# Side-chain substitutions in a nanobody designed against L-rhamnose mutarotase

The target is L-rhamnose mutarotase, an enzyme that interconverts the α and β forms of the sugar L-rhamnose. The site addressed by the nanobody is built mostly from helices and loops, with a few strand residues, and it mixes aromatic, polar and charged side chains.

Target sequence: MWEWPRVSKSIAQVLDLQNDPEIIAKYEEYHRNVWPEVIDALKGIGIERMEIFRIGNHLFMYCTVPDNFDPRLDFQSYTSSKRAEEWNDLMSTFQQKVPEAEESDWWTPMSLAFDSKWFE

Starting binder sequence: EVQLLESGGGEVQPGGSLRLSCAASGFVFEWPLMSWYRQAPGKQREWVSEILEYRPLKYAESVKGRFTISRDNAKNTLYLQMSSLRAEDTAVYYCAKVIALMKGEPIYHWGQGTLVTVKP

Predicted complex (target, then binder):
């Protein structure tokens, strides 16, 4: 039985931290030792890789997901673990929406402006 | 497990006041975004107010100046003080714990609701 090749896509989102050096330091400290249940939850919803970059109080999240990933459906199972939900609750104490966020957003999606592969 | 139990609803004359309470358990109460929503008969559930630690309180335009959200972290209780009530405030009021997602719509834990009736 043959299988189709796996295809992945990228998702990019932004979020701010509270602009307080102690909060920023705590946020980074937590991410150096992320709770195992958080990693399990990310894998469970199909995230292949997630990177979060920071400058000042600004966060940029870049993740790779399967091409068939549906954010509305696949994120709904993230909170099936009590510890993963608790982590999310804790992280919200460090975070704030960016000015561009819509009413329903926490992490704000970014539009893909350029991909060099379009010209290859 | 997350539990949210609303109380304080009832019948009131126009111009009157009520205070709603939401007893919470099963999570670290002061961490997540907490909100009040309401649903009038035949209408969609609508956002009323929200509270998140160290952020400005927010209100729907229709209730601004008349409703006040607050909480008592020692009692794990969220409040909605309602004054200058009008017939259009008649609805079932819901307490919500909001789970911010990395992408997509938030996931909510809802209470069972408490009915507020403002007599015509």
């Amino acid at each position: 039985m043959w299988e189709w090749p796996r295809v992945s896509k990228s998702i990019a989102q932004v979020l701010d931290l509270q602009n307080d050096p102690e909060i920023i330091a705590k946020y980074e400290e937590y991410h150096r030792n992320v709770w195992p249940e958080v990693i399990d939850a990310l894998k469970g919803i199909g995230i292949e890789r997630m990177e979060i970059f920071r400058i000042g109080n600004h966060l940029f999240m870049y993740c790779t997901v399967p091409d068939n990933f549906d954010p509305r459906l696949d994120f709904q199972s993230y909170t099936s673990s009590k510890r993963a939900e608790e982590w999310n609750d804790l992280m919200s104490t460090f975070q704030q929406k960016v000015p561009e966020a819509e009413e329903s957003d926490w992490w704000t999606p970014m539009s893909l402006a350029f991909d060099s592969k379009w010209f290859e | 497990e997350v539990q949210l139990l609303e109380s304080g609803g009832g019948e009131v004359q126009p111009g009157g006041s009520l205070r709603l309470s939401c007893a919470a358990s099963g999570f670290v109460f002061e961490w997540p975004l907490m909100s009040w929503y309401r649903q009038a008969p035949g209408k969609q559930r609508e956002w009323v107010s929200e509270i998140l630690e160290y952020r400005p309180l927010k209100y729907a335009e229709s209730v601004k100046g008349r409703f006040t959200i607050s909480r008592d972290n020692a009692k794990n209780t969220l409040y909605l003080q309602m004054s200058s009530l009008r017939a259009e405030d008649t609805a079932v009021y819901y307490c919500a714990k909001v789970i911010a997602l990395m992408k997509g719509e938030p996931i909510y834990h809802w209470g069972q609701g408490t009915l507020v009736t403002v007599k015509p």

Every structure and binding effect described here comes from computed models of the complex, and none is measured. Residues are numbered sequentially along each chain, without an antibody numbering scheme.

In the starting model, the binder's CDR1 loop lies against the target helix bearing E86, D89 and L90, while CDR2 reaches target Q18 and Q95. CDR3 meets the target's aromatic F75, W106 and W107, and binder K97 forms salt bridges with target E85 and D89. Each variant makes one substitution in the parent sequence, meaning the best design so far.

## The N-terminal side of CDR1

The CDR1 substitution V28A in the binder is predicted to weaken binding to the target greatly. Valine only grazes target E86, yet with alanine the binder cannot be placed reliably on the target. So slight a contact does not explain the loss, although valine may help support the shape of the loop. V28 stays.

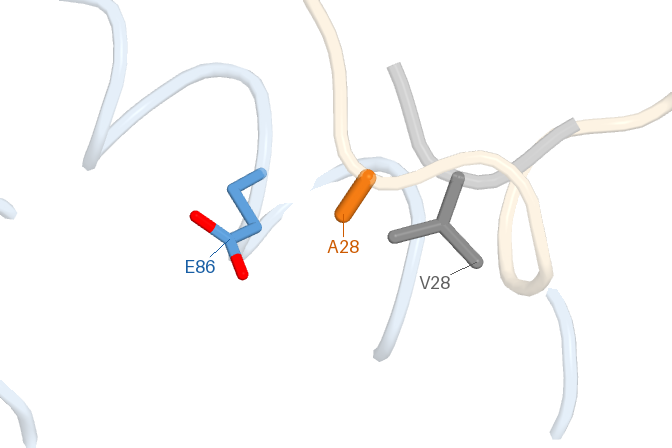
Binder V28A beside target E86, with the old side chain in gray, the new one in orange and the target residue in blue. The close-ups each come from a single predicted structure, whose polar contacts are dashed; a bond that most other predictions lack is treated as absent in the text.

## CDR3 and the surface around target F75

Within the binder, the K103Y change in CDR3 greatly increases predicted affinity. Lysine rests against target P71 and F75, and tyrosine keeps these contacts while extending to R72 and P109. A flat ring plausibly fits proline and phenylalanine better than a flexible chain does, and the change also removes a positive charge near target R72. This variant becomes the parent sequence.

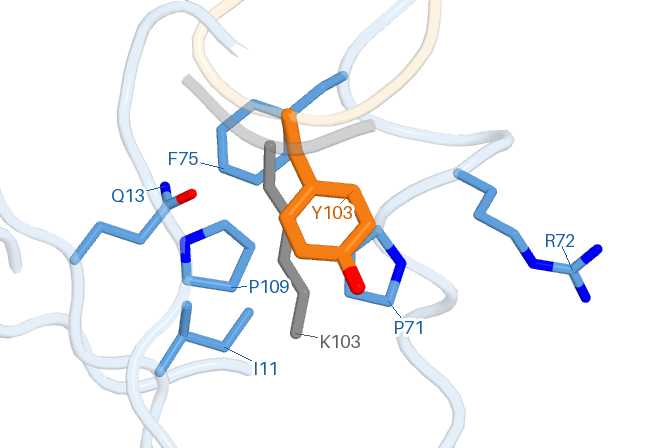
Binder K103Y with target P71, R72, F75 and P109.

The binder is next changed by M102Q, one position earlier, and predicted binding is impaired. Methionine lies among target M50, F75, Y78 and W107. Glutamine retains the backbone hydrogen bond to target Q13, but its packing is reduced to F75, suggesting that a polar amide suits these hydrophobic surroundings poorly.

Elsewhere, binder Y103 gains contact with target Q13 and binder P106 with target S104, while binder Y54 and L101 part from target I23 and Q76, respectively. M102 is retained.

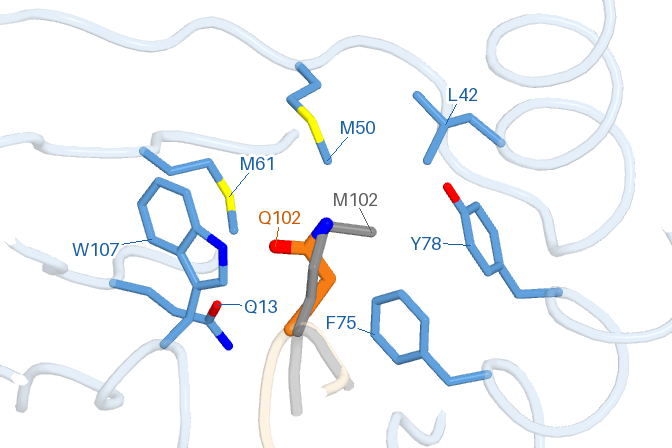
Binder M102Q among target Q13, M50, F75, Y78 and W107.

Following Y103W in CDR3, the complex is predicted to be less stable. Tryptophan still meets target P71 and F75, but exchanges R72 and P109 for I11, I47, C63 and F69. Binder Y54, L101 and M102 also lose their respective contacts with target I23, Q76 and Y78. The larger ring may find its new seat at the expense of other binder residues, so added contacts need not mean a better interface. Y103 is kept.

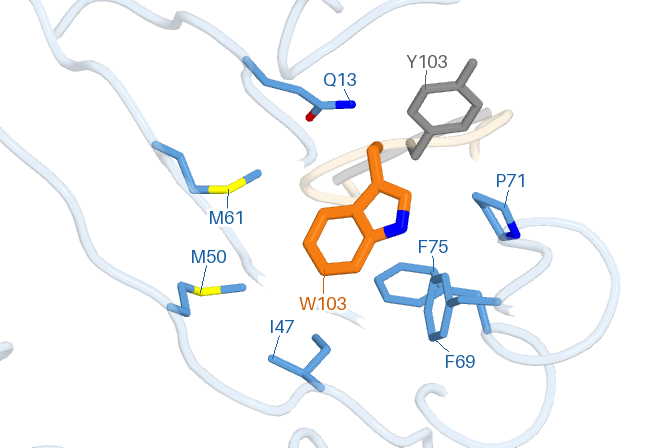
Binder Y103W with target I47, F69, P71 and F75.

## CDR1 at target D89

Set against the parent sequence, the CDR1 variant P32R is predicted to bind far more weakly. Proline sits against target D89, whereas the arginine variant yields no dependable arrangement of the complex. A nearby aspartate might seem to invite a positive charge, but there may be too little room for so long a side chain, and binder K97 already pairs with that acid. The substitution is dropped.

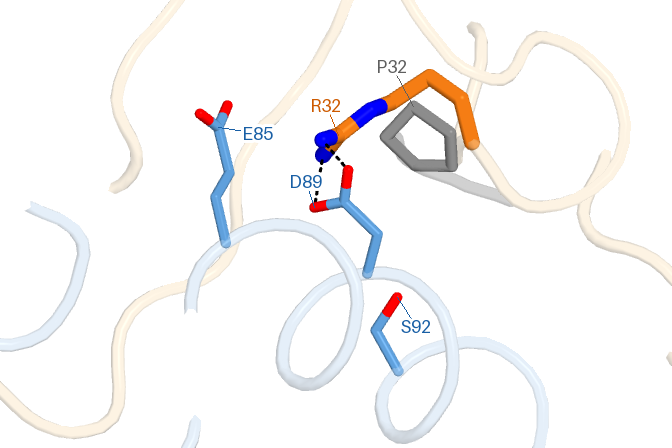
Binder P32R with target E85, D89 and S92.

## CDR3 at target Q76

Judged against the parent sequence, the L101Y variant has a looser predicted hold on the target. This CDR3 leucine leans on target Q76, while tyrosine leaves it and only brushes W106 and W107. Binder Y54 again loses target I23, and binder M102 loses target Y78. The rigid ring seems unable to occupy the place of leucine, and L101 remains.

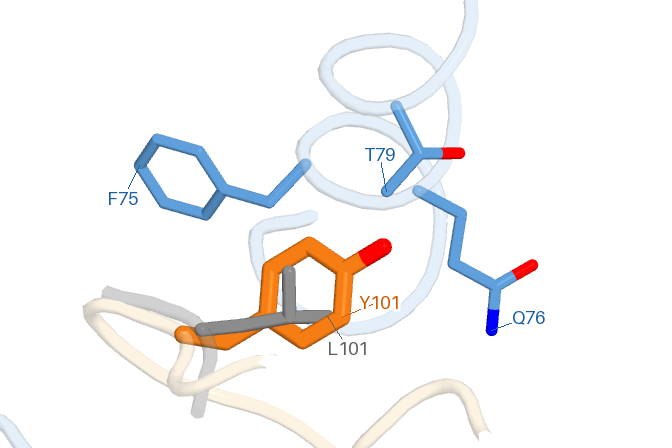
Binder L101Y with target F75, Q76 and T79.

## CDR2 at target Q18

The CDR2 substitution R55H in the binder strengthens predicted binding. Arginine lies along target Q18 and hydrogen bonds to the backbone of S92 and Q95. Histidine keeps the Q95 bond and the Q18 packing, adds a hydrogen bond to Q18, and touches target T93.

The surrounding interface shifts as well. Binder V28 settles on target E86, and binder L52 on target S92 and T93. Binder W31 gives up its contacts with S92 and T93, and binder H109 loses its hydrogen bond to target E85. A compact polar ring may let CDR2 sit closer to the helix. H55 joins the parent sequence.

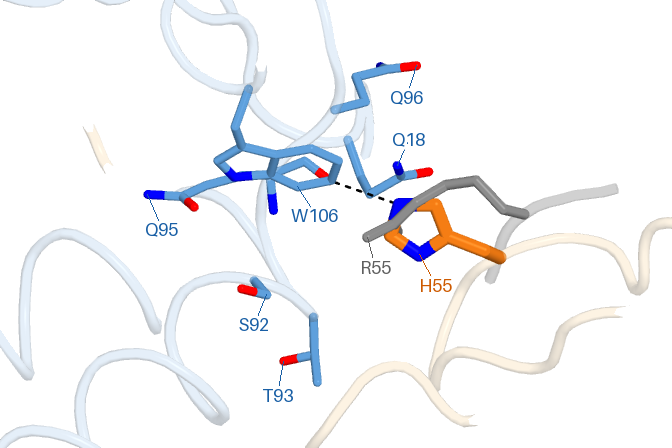
Binder R55H with target Q18, S92, T93 and Q95.

## CDR1 along the acidic helix

Within the binder, the W31V change decreases predicted affinity. Tryptophan spans target W35, E86, D89 and L90, but valine reaches only D89 and L90. In CDR2, binder L52 loses target S92, and binder H55 moves from target T93 to Q96. The cost could lie in the smaller footprint or in these accompanying shifts, which this variant cannot separate. W31 stays.

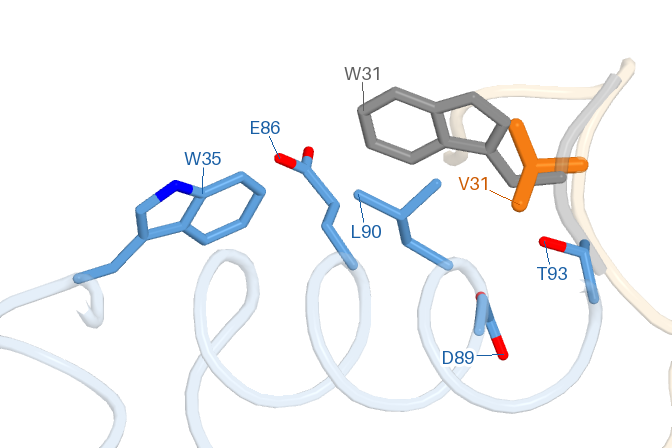
Binder W31V with target W35, E86, D89 and L90.

The binder is changed by P32A at the adjacent position, and the computed result is enhanced binding. Proline presses on target D89, whereas alanine scarcely reaches it, and binder H55 trades target T93 for Q96. These contacts do not account for the gain. One possibility is that alanine frees the backbone from the constraint of proline without adding the bulk of arginine. A32 is carried forward.

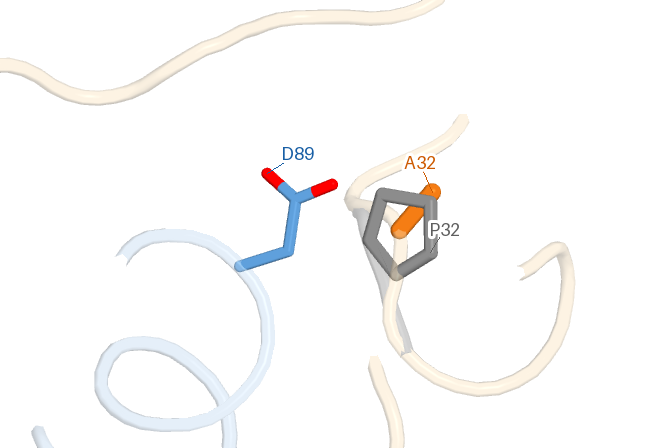
Binder P32A beside target D89.

## The flanks of CDR3

Following A100M, the complex is predicted to be about equally stable. Both residues hydrogen bond through their backbone to target N88 and rest against W106, so the longer side chain finds no new partner. Binder E105 gains a backbone hydrogen bond to target Q76 and binder P106 meets target S104, without evident benefit. The parent sequence keeps A100.

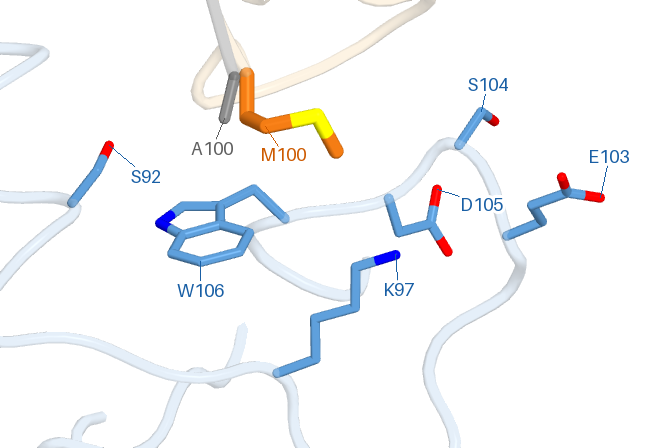
Binder A100M with target S92, S104, D105 and W106.

Compared with the parent sequence, I107H is roughly equivalent in predicted binding. Isoleucine skims target Q76 and T79, and histidine makes no persistent contact, though binder H55 gains a hydrogen bond to the target T93 backbone. Position 107 appears peripheral, and isoleucine is left in place.

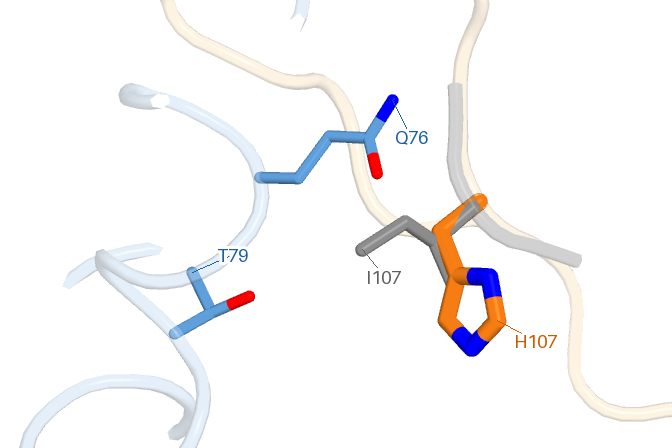
Binder I107H near target Q76 and T79.

## CDR1 and CDR3 beside the target's tryptophans

Judged against the parent sequence, the CDR1 variant W31Y has a predicted hold that is neither clearly firmer nor looser. Tyrosine loses target W35 but still covers E86, D89 and L90. The smaller aromatic ring apparently serves as well on this helix, which suggests that the W35 contact is dispensable. W31 is retained.

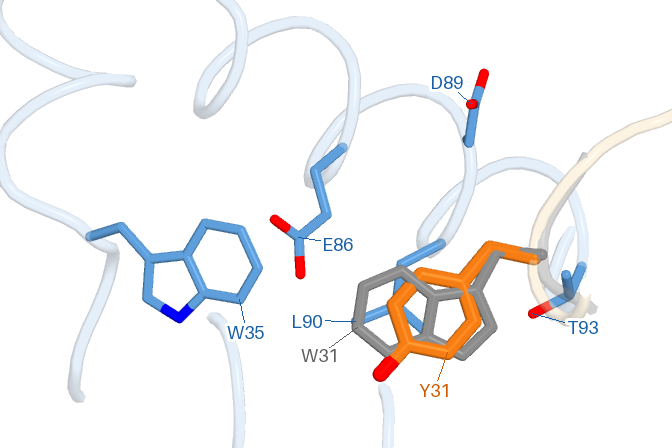
Binder W31Y with target W35, E86, D89 and L90.

The CDR3 substitution A100Y in the binder leaves predicted binding much as it is. Tyrosine preserves the contacts of alanine with target N88 and W106 and spreads onto the target's K97, S104 and D105. Binder H55 and P106 also pick up target T93 and S104, respectively. The added surface is polar, so displacing water may cost about as much as the packing returns. A100 stays.

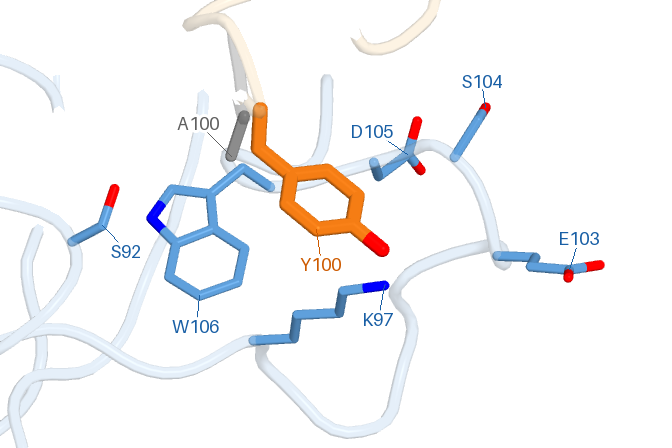
Binder A100Y with target K97, S104, D105 and W106.

## The edge of CDR1

Within the binder, the G26Q change does not appreciably alter predicted affinity. Glycine and glutamine each make only glancing contact with target K82. The added amide finds no steady partner on the target, as might be expected at the rim of an interface, and G26 is kept.

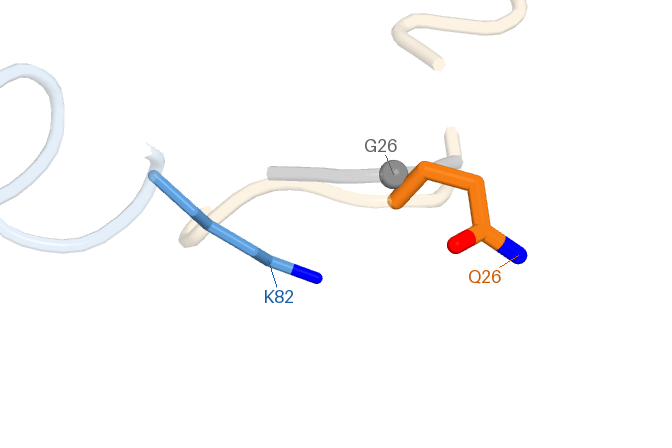
Binder G26Q near target K82.

## CDR2 between target I23 and F94

The binder is changed by Y54N, with essentially no net effect on predicted binding. Tyrosine contacts target I23, T93 and F94. Asparagine keeps I23, loses F94 and hydrogen bonds to the T93 backbone, while binder H55 shifts from target Q96 to T93. The new polar bond may offset the lost ring packing. The parent sequence is unchanged.

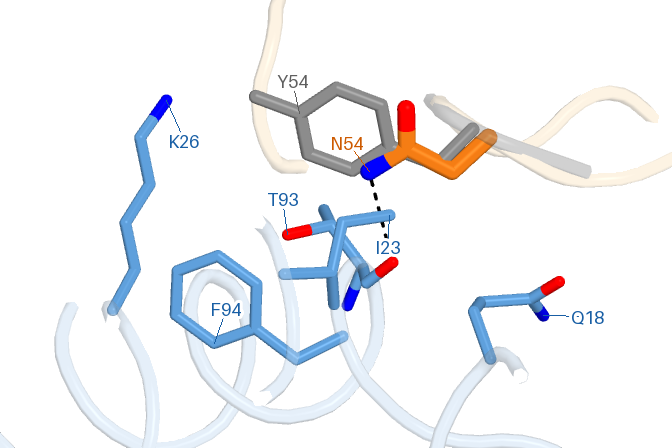
Binder Y54N with target I23, T93 and F94.

Following Y54L at the same position, the modelled complex is about as stable as before. Leucine reproduces the packing of tyrosine against target I23, T93 and F94, and binder H55 gains both packing on target T93 and a hydrogen bond to its backbone. Neither the ring nor the hydroxyl seems essential, but with no clear gain, Y54 remains.

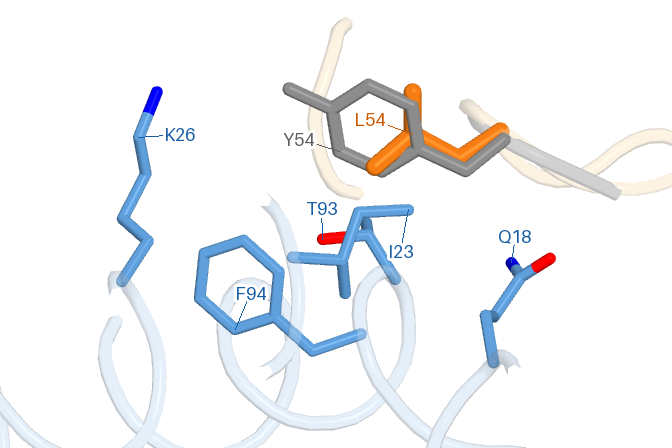
Binder Y54L with target I23, T93 and F94.

## CDR3 at target S104 and Q13

Relative to the parent sequence, E105D is about equivalent in computed affinity. Either acidic side chain hydrogen bonds to target S104, so this contact appears to tolerate shortening by a methylene group. Binder E105 is kept.

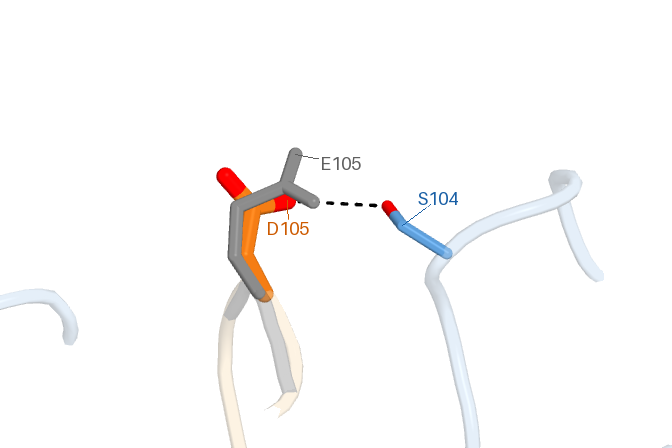
Binder E105D beside target S104.

Judged against the parent sequence, the M102I variant is expected to hold the target about as firmly. Isoleucine loses target M50 but maintains the backbone hydrogen bond to Q13 and the packing against F75, Y78 and W107. The contrast with glutamine suggests that hydrophobic contact with these aromatic residues matters more than exact side-chain shape. M102 stays.

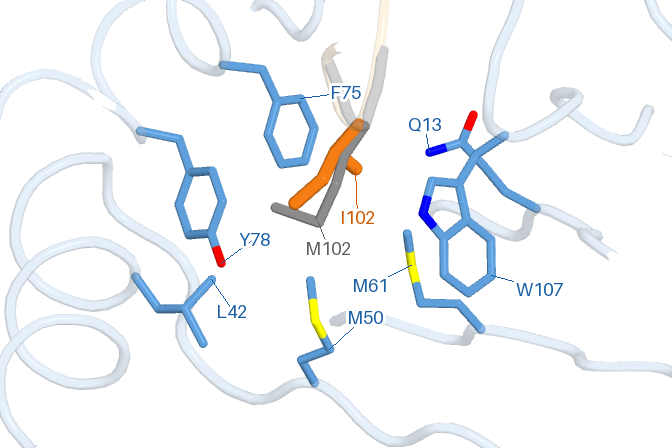
Binder M102I among target Q13, M50, F75, Y78 and W107.

## CDR1 at target L90

The CDR1 substitution W31T in the binder leaves predicted binding about the same. Threonine gives up target W35, E86 and D89, keeps L90 and adds T93. Since threonine is close to valine in size, lost bulk alone cannot explain the W31V result. A side chain with some polar character, as in tryptophan, tyrosine and threonine, may suit this partly acidic surface, although the contacts do not establish this. W31 is retained.

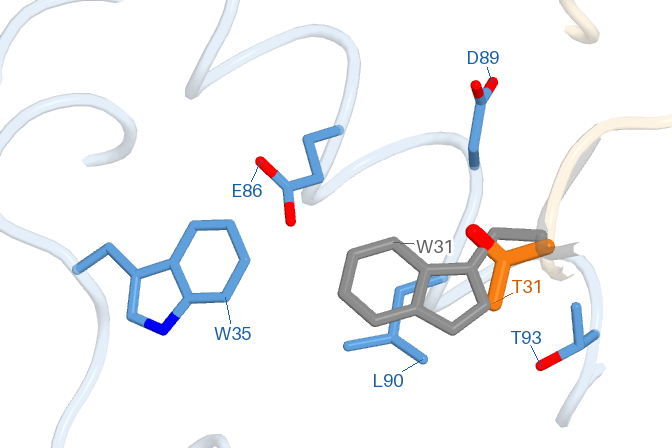
Binder W31T with target W35, E86, D89, L90 and T93.

## The interface as a whole

The best design carries K103Y, R55H and P32A. Its interface is modelled with confidence, and it is predicted to bind far better than the starting design.

Final binder sequence: EVQLLESGGGEVQPGGSLRLSCAASGFVFEWALMSWYRQAPGKQREWVSEILEYHPLKYAESVKGRFTISRDNAKNTLYLQMSSLRAEDTAVYYCAKVIALMYGEPIYHWGQGTLVTVKP

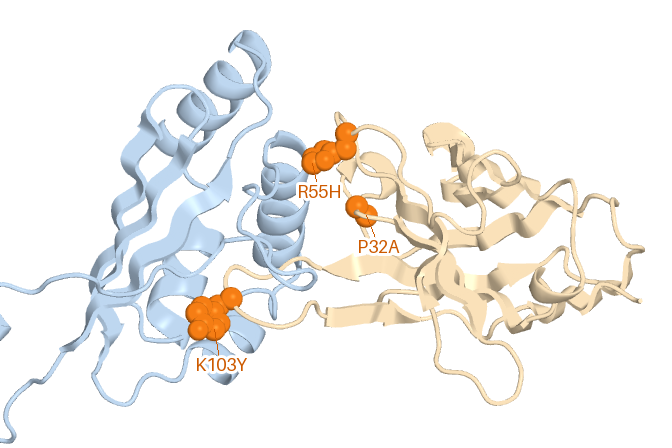
The final complex, with the target in pale blue, the binder in pale orange and the side chains that differ from the start as orange spheres.

For this target, the predictions favor a CDR3 that fits the surface around target F75: leucine at binder position 101, a hydrophobic methionine or isoleucine at 102, and tyrosine at 103. Binder K97 supplies salt bridges to target E85 and D89, though no variant tests their worth. In CDR2, the models favor histidine at 55, hydrogen bonded to target Q18 and the nearby backbone. In CDR1, they favor valine at 28, a small alanine at 32, and tryptophan, tyrosine or threonine at 31.

Binder positions 26, 54, 100, 105 and 107 accept the substitutions tried with little predicted effect. The choices to avoid are above all alanine at 28, arginine at 32 and lysine at 103, followed by valine at 31, tyrosine at 101, a polar glutamine at 102 and the bulkier tryptophan at 103.